The starting design is a 116-residue nanobody (VHH) modeled against a MoaD/ThiS family protein from the Terrabacteria group.

Target sequence: MAVTVYVASVIQRAVGDQKQLEAEGSTIAELIDDLESRYPGFRAQVSDESGALHRFVNVYLNDEDVRYLQGTGTALSEGDSVSFLPALAGGR

Starting design: EVQLQASGGGLVQAGGSLRLSCAASRSLSEFYLSGWYRQAPGKQRELVASIILKRNPDYPDSVKGRFAISRDNAENTVYLQMNSLKPEDTAVYYCNTIDYDDEDFWGQGTQVTVSS

A model of the two together, with the target as the first chain:
Amino acid sequence: MAVTVYVASVIQRAVGDQKQLEAEGSTIAELIDDLESRYPGFRAQVSDESGALHRFVNVYLNDEDVRYLQGTGTALSEGDSVSFLPALAGGR
Amino acid sequence: EVQLQASGGGLVQAGGSLRLSCAASRSLSEFYLSGWYRQAPGKQRELVASIILKRNPDYPDSVKGRFAISRDNAENTVYLQMNSLKPEDTAVYYCNTIDYDDEDFWGQGTQVTVSS
């Protein structure tokens, strides 16, 4: 599945300073694998040692927090948008 | 360059309602986070509502259940619906957006005064 990925500030460094890019995967987990294969170090920015999403990173599928879906097992469809955002972005 | 125009403030009796508007000069799709802050004289500015993307609002306990934030991407406007207003809600209210480079943009304030 081809999806558009949006990344905020600190995560952009892990993807060549891009805020928007294209990636592929059938799930969030596979999407992270695709991004890691092209940008070594990406997984460490968004996942902990167990492979679960870092508590300081939120992932949104079409404006929905995947933690309220199936987490990294959440399925993707062609043309979906996935956003990787800091969990504390609203704490100003 | 991004400009935010906050409006909708005014004088209202306790228990009343007001709706604040924050019109953006650029598409709201450029921002992942929007919010409303308030500052009363002699107090620090405080967050009263935030929304991540279109559907992820959050509120402090002091306004939860009384205030509702929303985004209208077609109108490039962020709203704050304030219900059951109390005198302690009296403040200057400011809107804010944050883009994907984590750059903050602020509107000028709009005064809300709640009389008893």

All structures and binding outcomes here are computed, and none has been tested experimentally. Numbering runs sequentially along each chain rather than by an antibody scheme, and residues belong to the binder unless marked as the target's.

All three CDR loops meet the target. In CDR1, Y32 rests on target A8, L85 and P86. In CDR2, I52, L53 and N56 gather around target Y60, while K54 and R55 face the acidic target pair D63 and E64. In CDR3, Y100 lies against target Y6 and L85 and hydrogen bonds through its backbone to target S9 and Q12. D102 also bonds to target S9, and D101 and D104 form salt bridges with target K19 and R92, respectively. This design is the first baseline.

## I to P at position 98

It seems that the variant with I to P at position 98 binds far less strongly than the baseline in the prediction. I98 leans on target R92, whereas the proline variant cannot be placed reliably. Proline removes a backbone NH and restricts the chain, which may distort the base of CDR3.

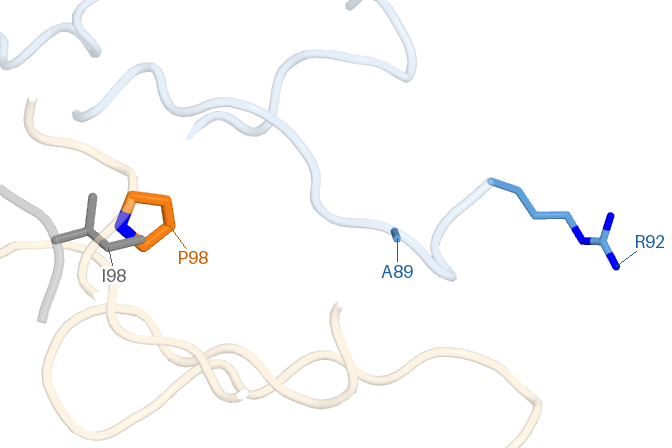
I to P at position 98, with the old side chain in gray, the new one in orange, and target A89 and R92 in blue. Only one of the repeated predictions is pictured each time, with dashes for its possible hydrogen bonds; the description keeps to bonds found in a majority of the models.

## Positions 32 and 100

What is modeled here is Y to R at position 32 with Y to I at position 100, and it appears to impair binding severely. Both tyrosines cover the nonpolar patch around target L85, and no dependable pose emerges without them. A charge or a shorter, branched side chain may suit that patch poorly, but their effects cannot be separated.

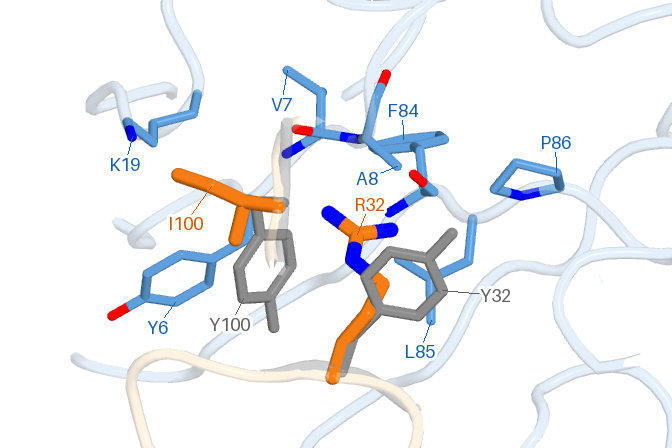
Y to R at position 32 and Y to I at position 100, laid onto the earlier design's pose, with target Y6, A8, L85 and P86.

## Positions 56 and 102

N to R at position 56 with D to R at position 102 is predicted to strongly disfavor complex formation. In the baseline, N56 touches target Y60 and hydrogen bonds to the backbone of target D63, while D102 bonds to target S9. The variant's placement is uncertain, and a long, charged arginine may be too much for either site.

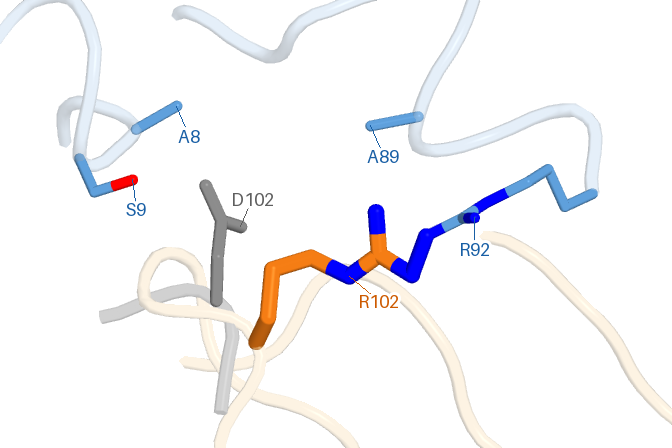
D to R at position 102, with target A8, S9, A89 and R92.

## R to H at position 55

With R to H at position 55, predicted affinity goes down. R55 forms a salt bridge with target E64 and a hydrogen bond to the backbone of target N62, while histidine only grazes target N62, D63 and E64. The cost probably comes from giving up those interactions without a firm contact in return.

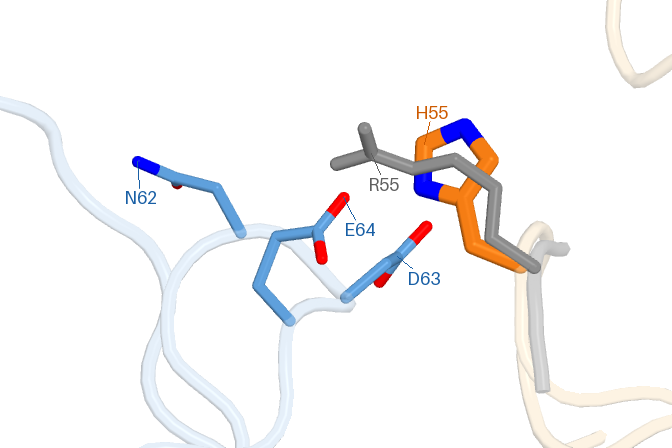
R to H at position 55, beside target N62, D63 and E64.

## Positions 56 and 100

The variant with N to G at position 56 and Y to F at position 100 seems, as modeled, to bind far less strongly than the baseline. It has no trustworthy pose. Glycine removes the side chain that meets target Y60 and may loosen CDR2, whereas phenylalanine keeps the ring that meets target Y6 and L85. Chemistry makes glycine the likelier cause, though the pair does not isolate it.

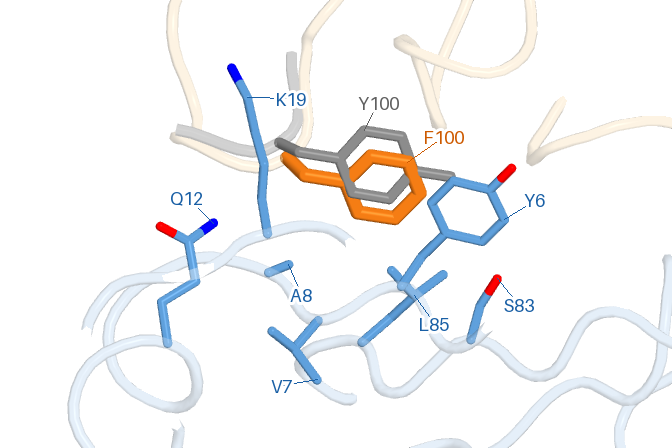
Y to F at position 100, with target Y6, Q12, K19 and L85.

## L to Y at position 53

Modeled alone, L to Y at position 53 appears to impair binding greatly. L53 fits among target Y60, D63 and L85, and with tyrosine the complex has no well-defined arrangement. The space plausibly takes a compact aliphatic group more readily than a long, rigid ring.

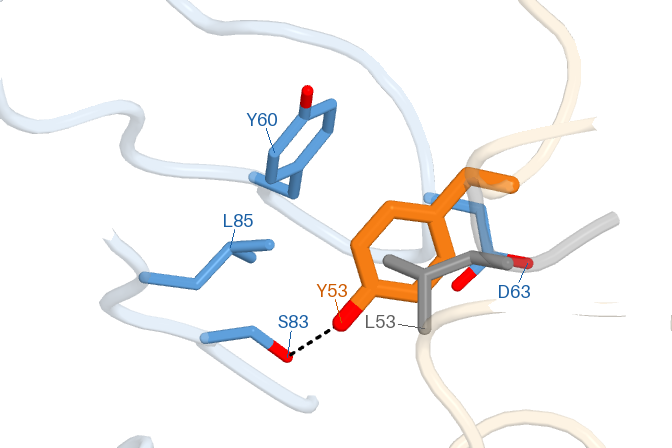
L to Y at position 53, among target Y60, D63, S83 and L85.

## Positions 55 and 100

R to Y at position 55 with Y to F at position 100 likely leaves predicted complex formation about unchanged, so the baseline stays. Y55 rests on target D63 in place of arginine's bonds to target N62 and E64. F100 keeps the tyrosine's contacts, suggesting that they do not need the hydroxyl. Elsewhere, K54 gains a backbone hydrogen bond to target D63, while Y32 and D102 lose packing against target A8 and S9, respectively. Opposing effects could be canceling.

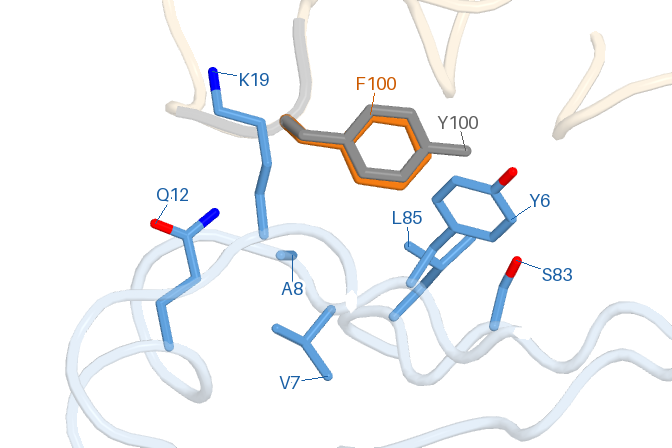
Y to F at position 100, near target Y6, A8, Q12 and L85.

## N to Y at position 56

For N to Y at position 56, predicted affinity is sharply down. No reliable pose remains to show what becomes of the contacts with target Y60 and the target D63 backbone. This single mutation suggests that the site needs asparagine's small size, its hydrogen bonding, or both.

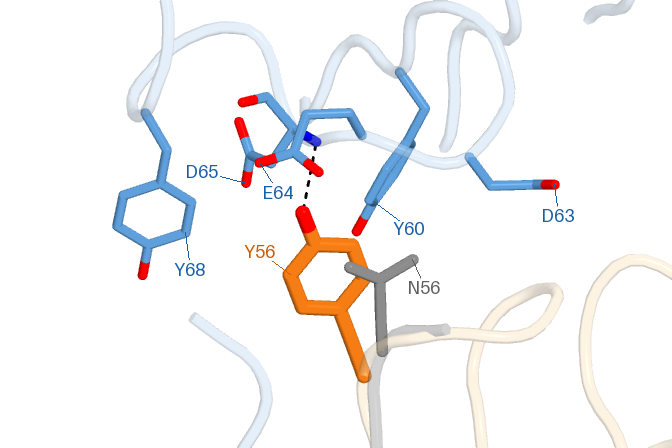
N to Y at position 56, with target Y60, D63, E64 and D65.

## Positions 33 and 54

It seems from the prediction that the variant with L to Y at position 33 and K to R at position 54 binds more strongly than the baseline. L33 has no consistent target contact, but Y33 reaches target L88. R54 turns lysine's simple packing against target D63 into a salt bridge. Either gain could outweigh Y100 losing touch with target Y6, and both mutations enter the new baseline.

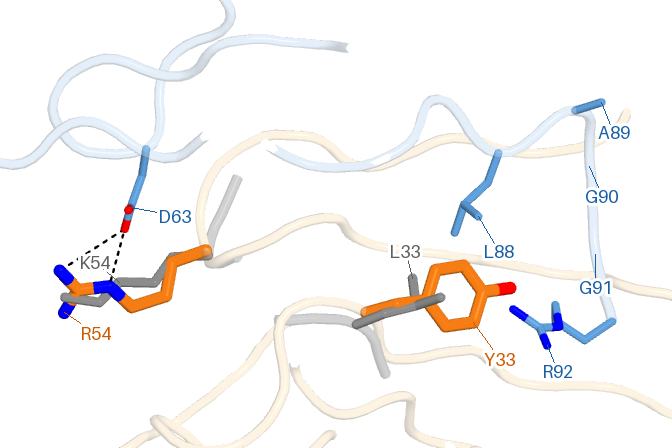
L to Y at position 33 and K to R at position 54, with target D63, L88 and R92.

## Positions 53 and 54

Here the model carries L to W at position 53 and R to S at position 54, and binding appears badly impaired. The variant cannot be positioned with confidence. Serine cannot keep the salt bridge to target D63, and tryptophan may crowd the space by target Y60 and L85, as suspected for tyrosine.

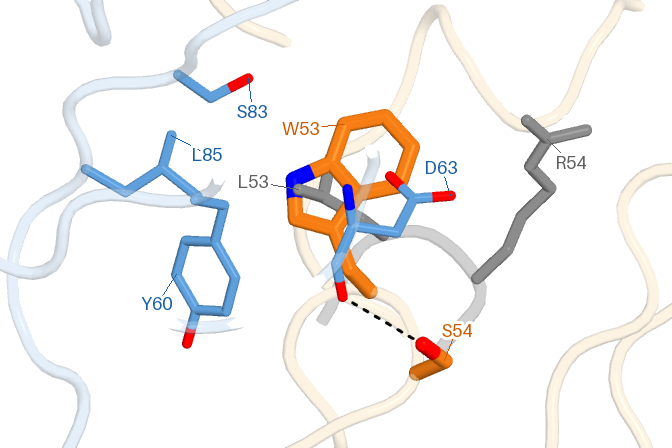
L to W at position 53 and R to S at position 54, with target Y60, D63 and L85.

## Positions 33 and 55

Y to W at position 33 with R to E at position 55 is expected to disfavor complex formation heavily. The ring at 33 shifts from target L88 to target G90 and G91, while Y100 regains target Y6. E55 still touches target D63 but has no salt bridge to target E64. Repulsion between these acids is a plausible cause, although the shifted ring may contribute.

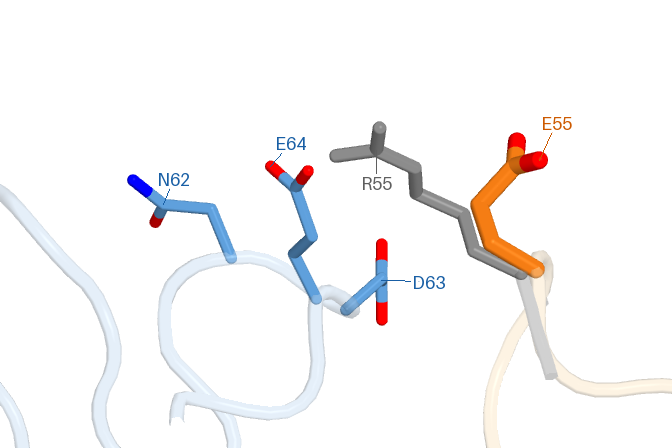
R to E at position 55, beside target N62, D63 and E64.

## Y to M at position 32

With Y to M at position 32, computed affinity drops. Methionine meets the same target residues, A8, L85 and P86, but a flexible chain may cover them less well than a flat ring. D102 also trades its hydrogen bond to target S9 for a salt bridge with target R92.

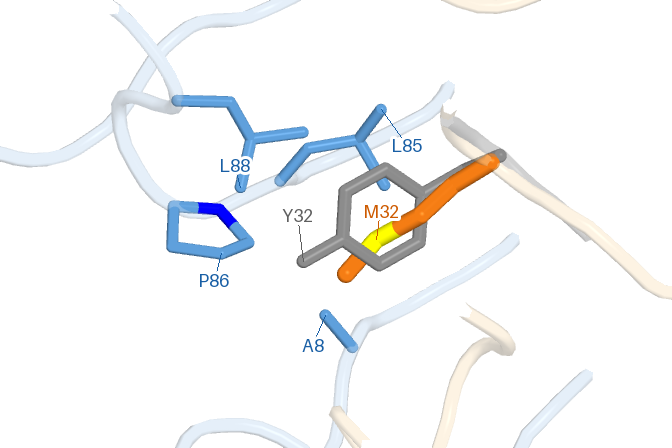
Y to M at position 32, with target A8, L85, P86 and L88.

## R to Y at position 55

The variant with R to Y at position 55 alone seems, as modeled, to bind more strongly, and it becomes the baseline. Tyrosine lies against target D63 and gives up the salt bridge to target E64, so that bridge is evidently dispensable. Its ring may offer firmer packing than histidine without glutamate's charge, though the contacts do not fully explain its advantage over arginine.

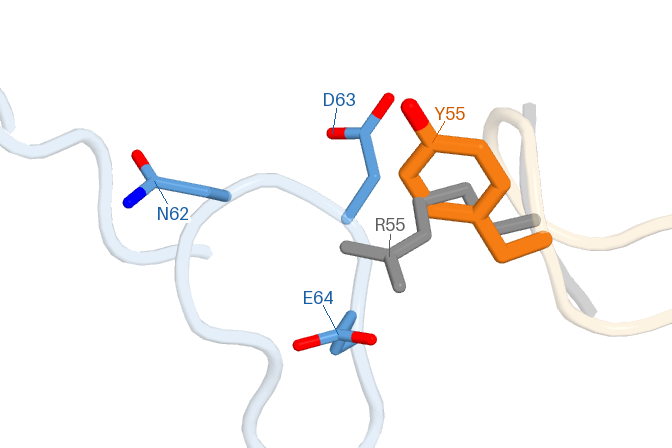
R to Y at position 55, beside target N62, D63 and E64.

## D to S at position 102

What is modeled in this case is D to S at position 102, and it appears to leave binding essentially unaffected. Serine preserves the hydrogen bond to target S9, so the charge seems unnecessary. Y33 loses a contact that it makes with target R92 in the baseline. D102 is retained.

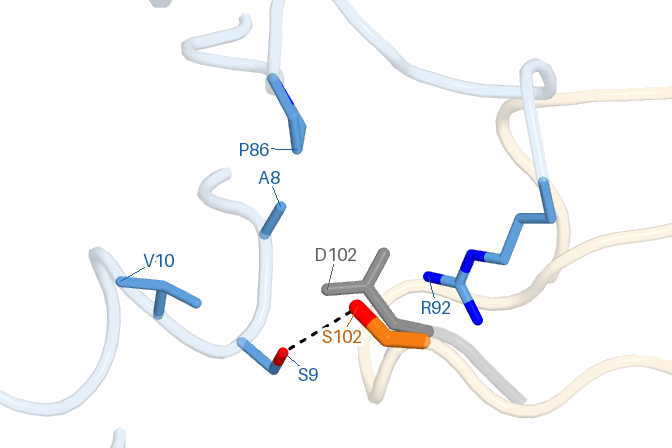
D to S at position 102, with target A8, S9, P86 and R92.

## Positions 101 and 104

D to E at position 101 with D to R at position 104 is predicted to favor complex formation, and both join the baseline. E101 hydrogen bonds to target Q12 instead of pairing with target K19. R104 replaces the salt bridge to target R92 with a hydrogen bond to that residue's backbone. D102 gains packing against target S9, while Y33 and I98 lose contact with target R92. Longer side chains may reach polar partners more comfortably, but neither mutation can be credited alone.

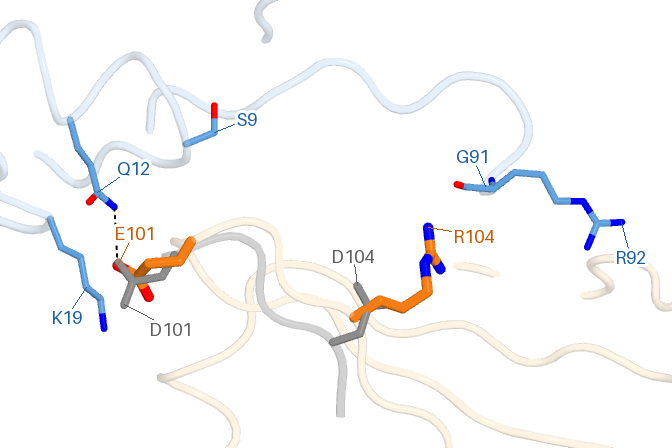
D to E at position 101 and D to R at position 104, with target S9, Q12, K19 and R92.

## Positions 99 and 102

For D to N at position 99 with D to S at position 102, predicted affinity is about flat, and neither is kept. Neither residue at 99 engages the target consistently. S102 loses aspartate's packing against target S9 but holds the hydrogen bond, which may be enough.

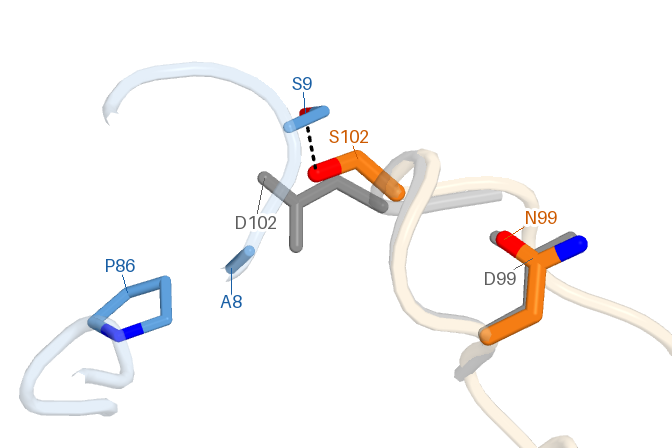
D to N at position 99 and D to S at position 102, with target A8, S9 and P86.

## Position 102 alongside E101 and R104

It seems that the variant with only D to S at position 102 binds about as strongly as the current baseline in the prediction. Again the hydrogen bond to target S9 survives and the packing goes, suggesting that this packing adds little. The baseline keeps D102.

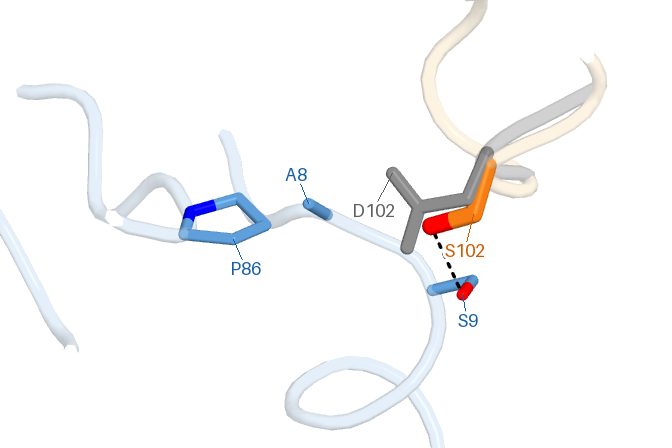
D to S at position 102, near target A8, S9 and P86.

## Y to H at position 33

When Y to H at position 33 is modeled, binding appears much the same, so Y33 stays. Histidine still rests on target L88, and Y55 picks up a contact with target E64. A smaller ring seems sufficient here.

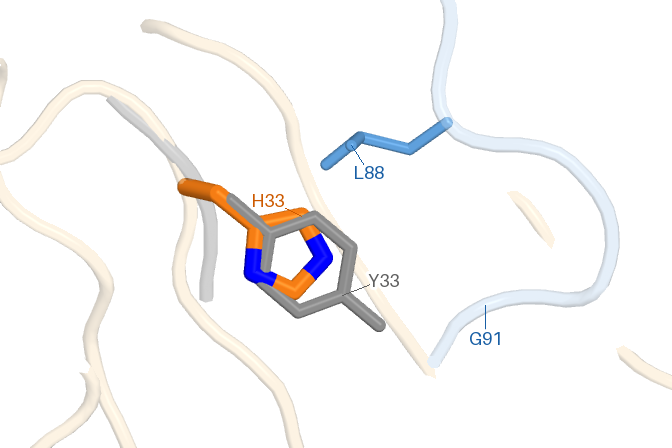
Y to H at position 33, with target L88 and G91.

## What the target favors

The best design overall is: EVQLQASGGGLVQAGGSLRLSCAASRSLSEFYYSGWYRQAPGKQRELVASIILRYNPDYPDSVKGRFAISRDNAENTVYLQMNSLKPEDTAVYYCNTIDYEDERFWGQGTQVTVSS

It carries L to Y at position 33, K to R at 54, R to Y at 55, D to E at 101 and D to R at 104. Its predicted binding is far better than the starting design's, and its interface is modeled with confidence.

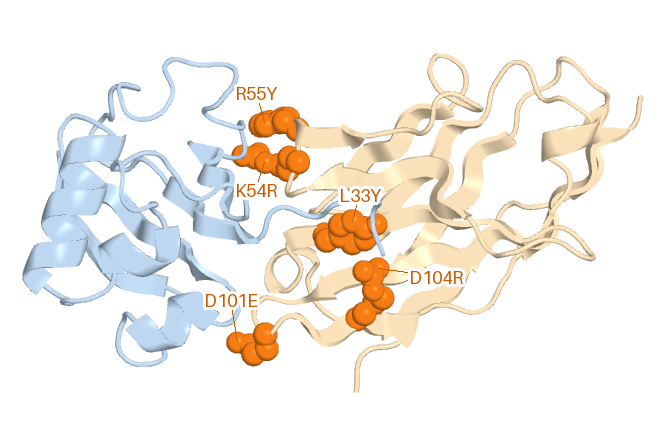
The whole final complex, with the target in pale blue, the binder in pale orange, and side chains that differ from the start as orange spheres.

The predictions favor aromatic cover over the nonpolar patch around target A8 and L85, supplied by Y32 and Y100. Methionine is poorer at 32, while phenylalanine at 100, tested only in pairs, can preserve the packing and the backbone bonds to target S9 and Q12. At 33, tyrosine or histidine serves against target L88. Around target Y60, where I52 also sits, the favored side chains are compact: leucine at 53 and asparagine at 56.

Beside target D63, the predictions favor arginine at 54 and tyrosine at 55, though only the tyrosine's benefit is isolated. In CDR3 they favor hydrogen bonding, with E101 and R104 together reaching target Q12 and the backbone of target R92, and a small polar residue at 102, aspartate or serine, meeting target S9. Salt bridges alone are a poor guide, since several disappear as predicted binding improves.

The clearest things to avoid are proline at 98 and bulky rings at 53 or 56. Arginine at 32, 56 or 102, tryptophan at 33, serine at 54, glutamate at 55, glycine at 56 and isoleucine at 100 also deserve caution, although their poor predictions come only from paired mutations.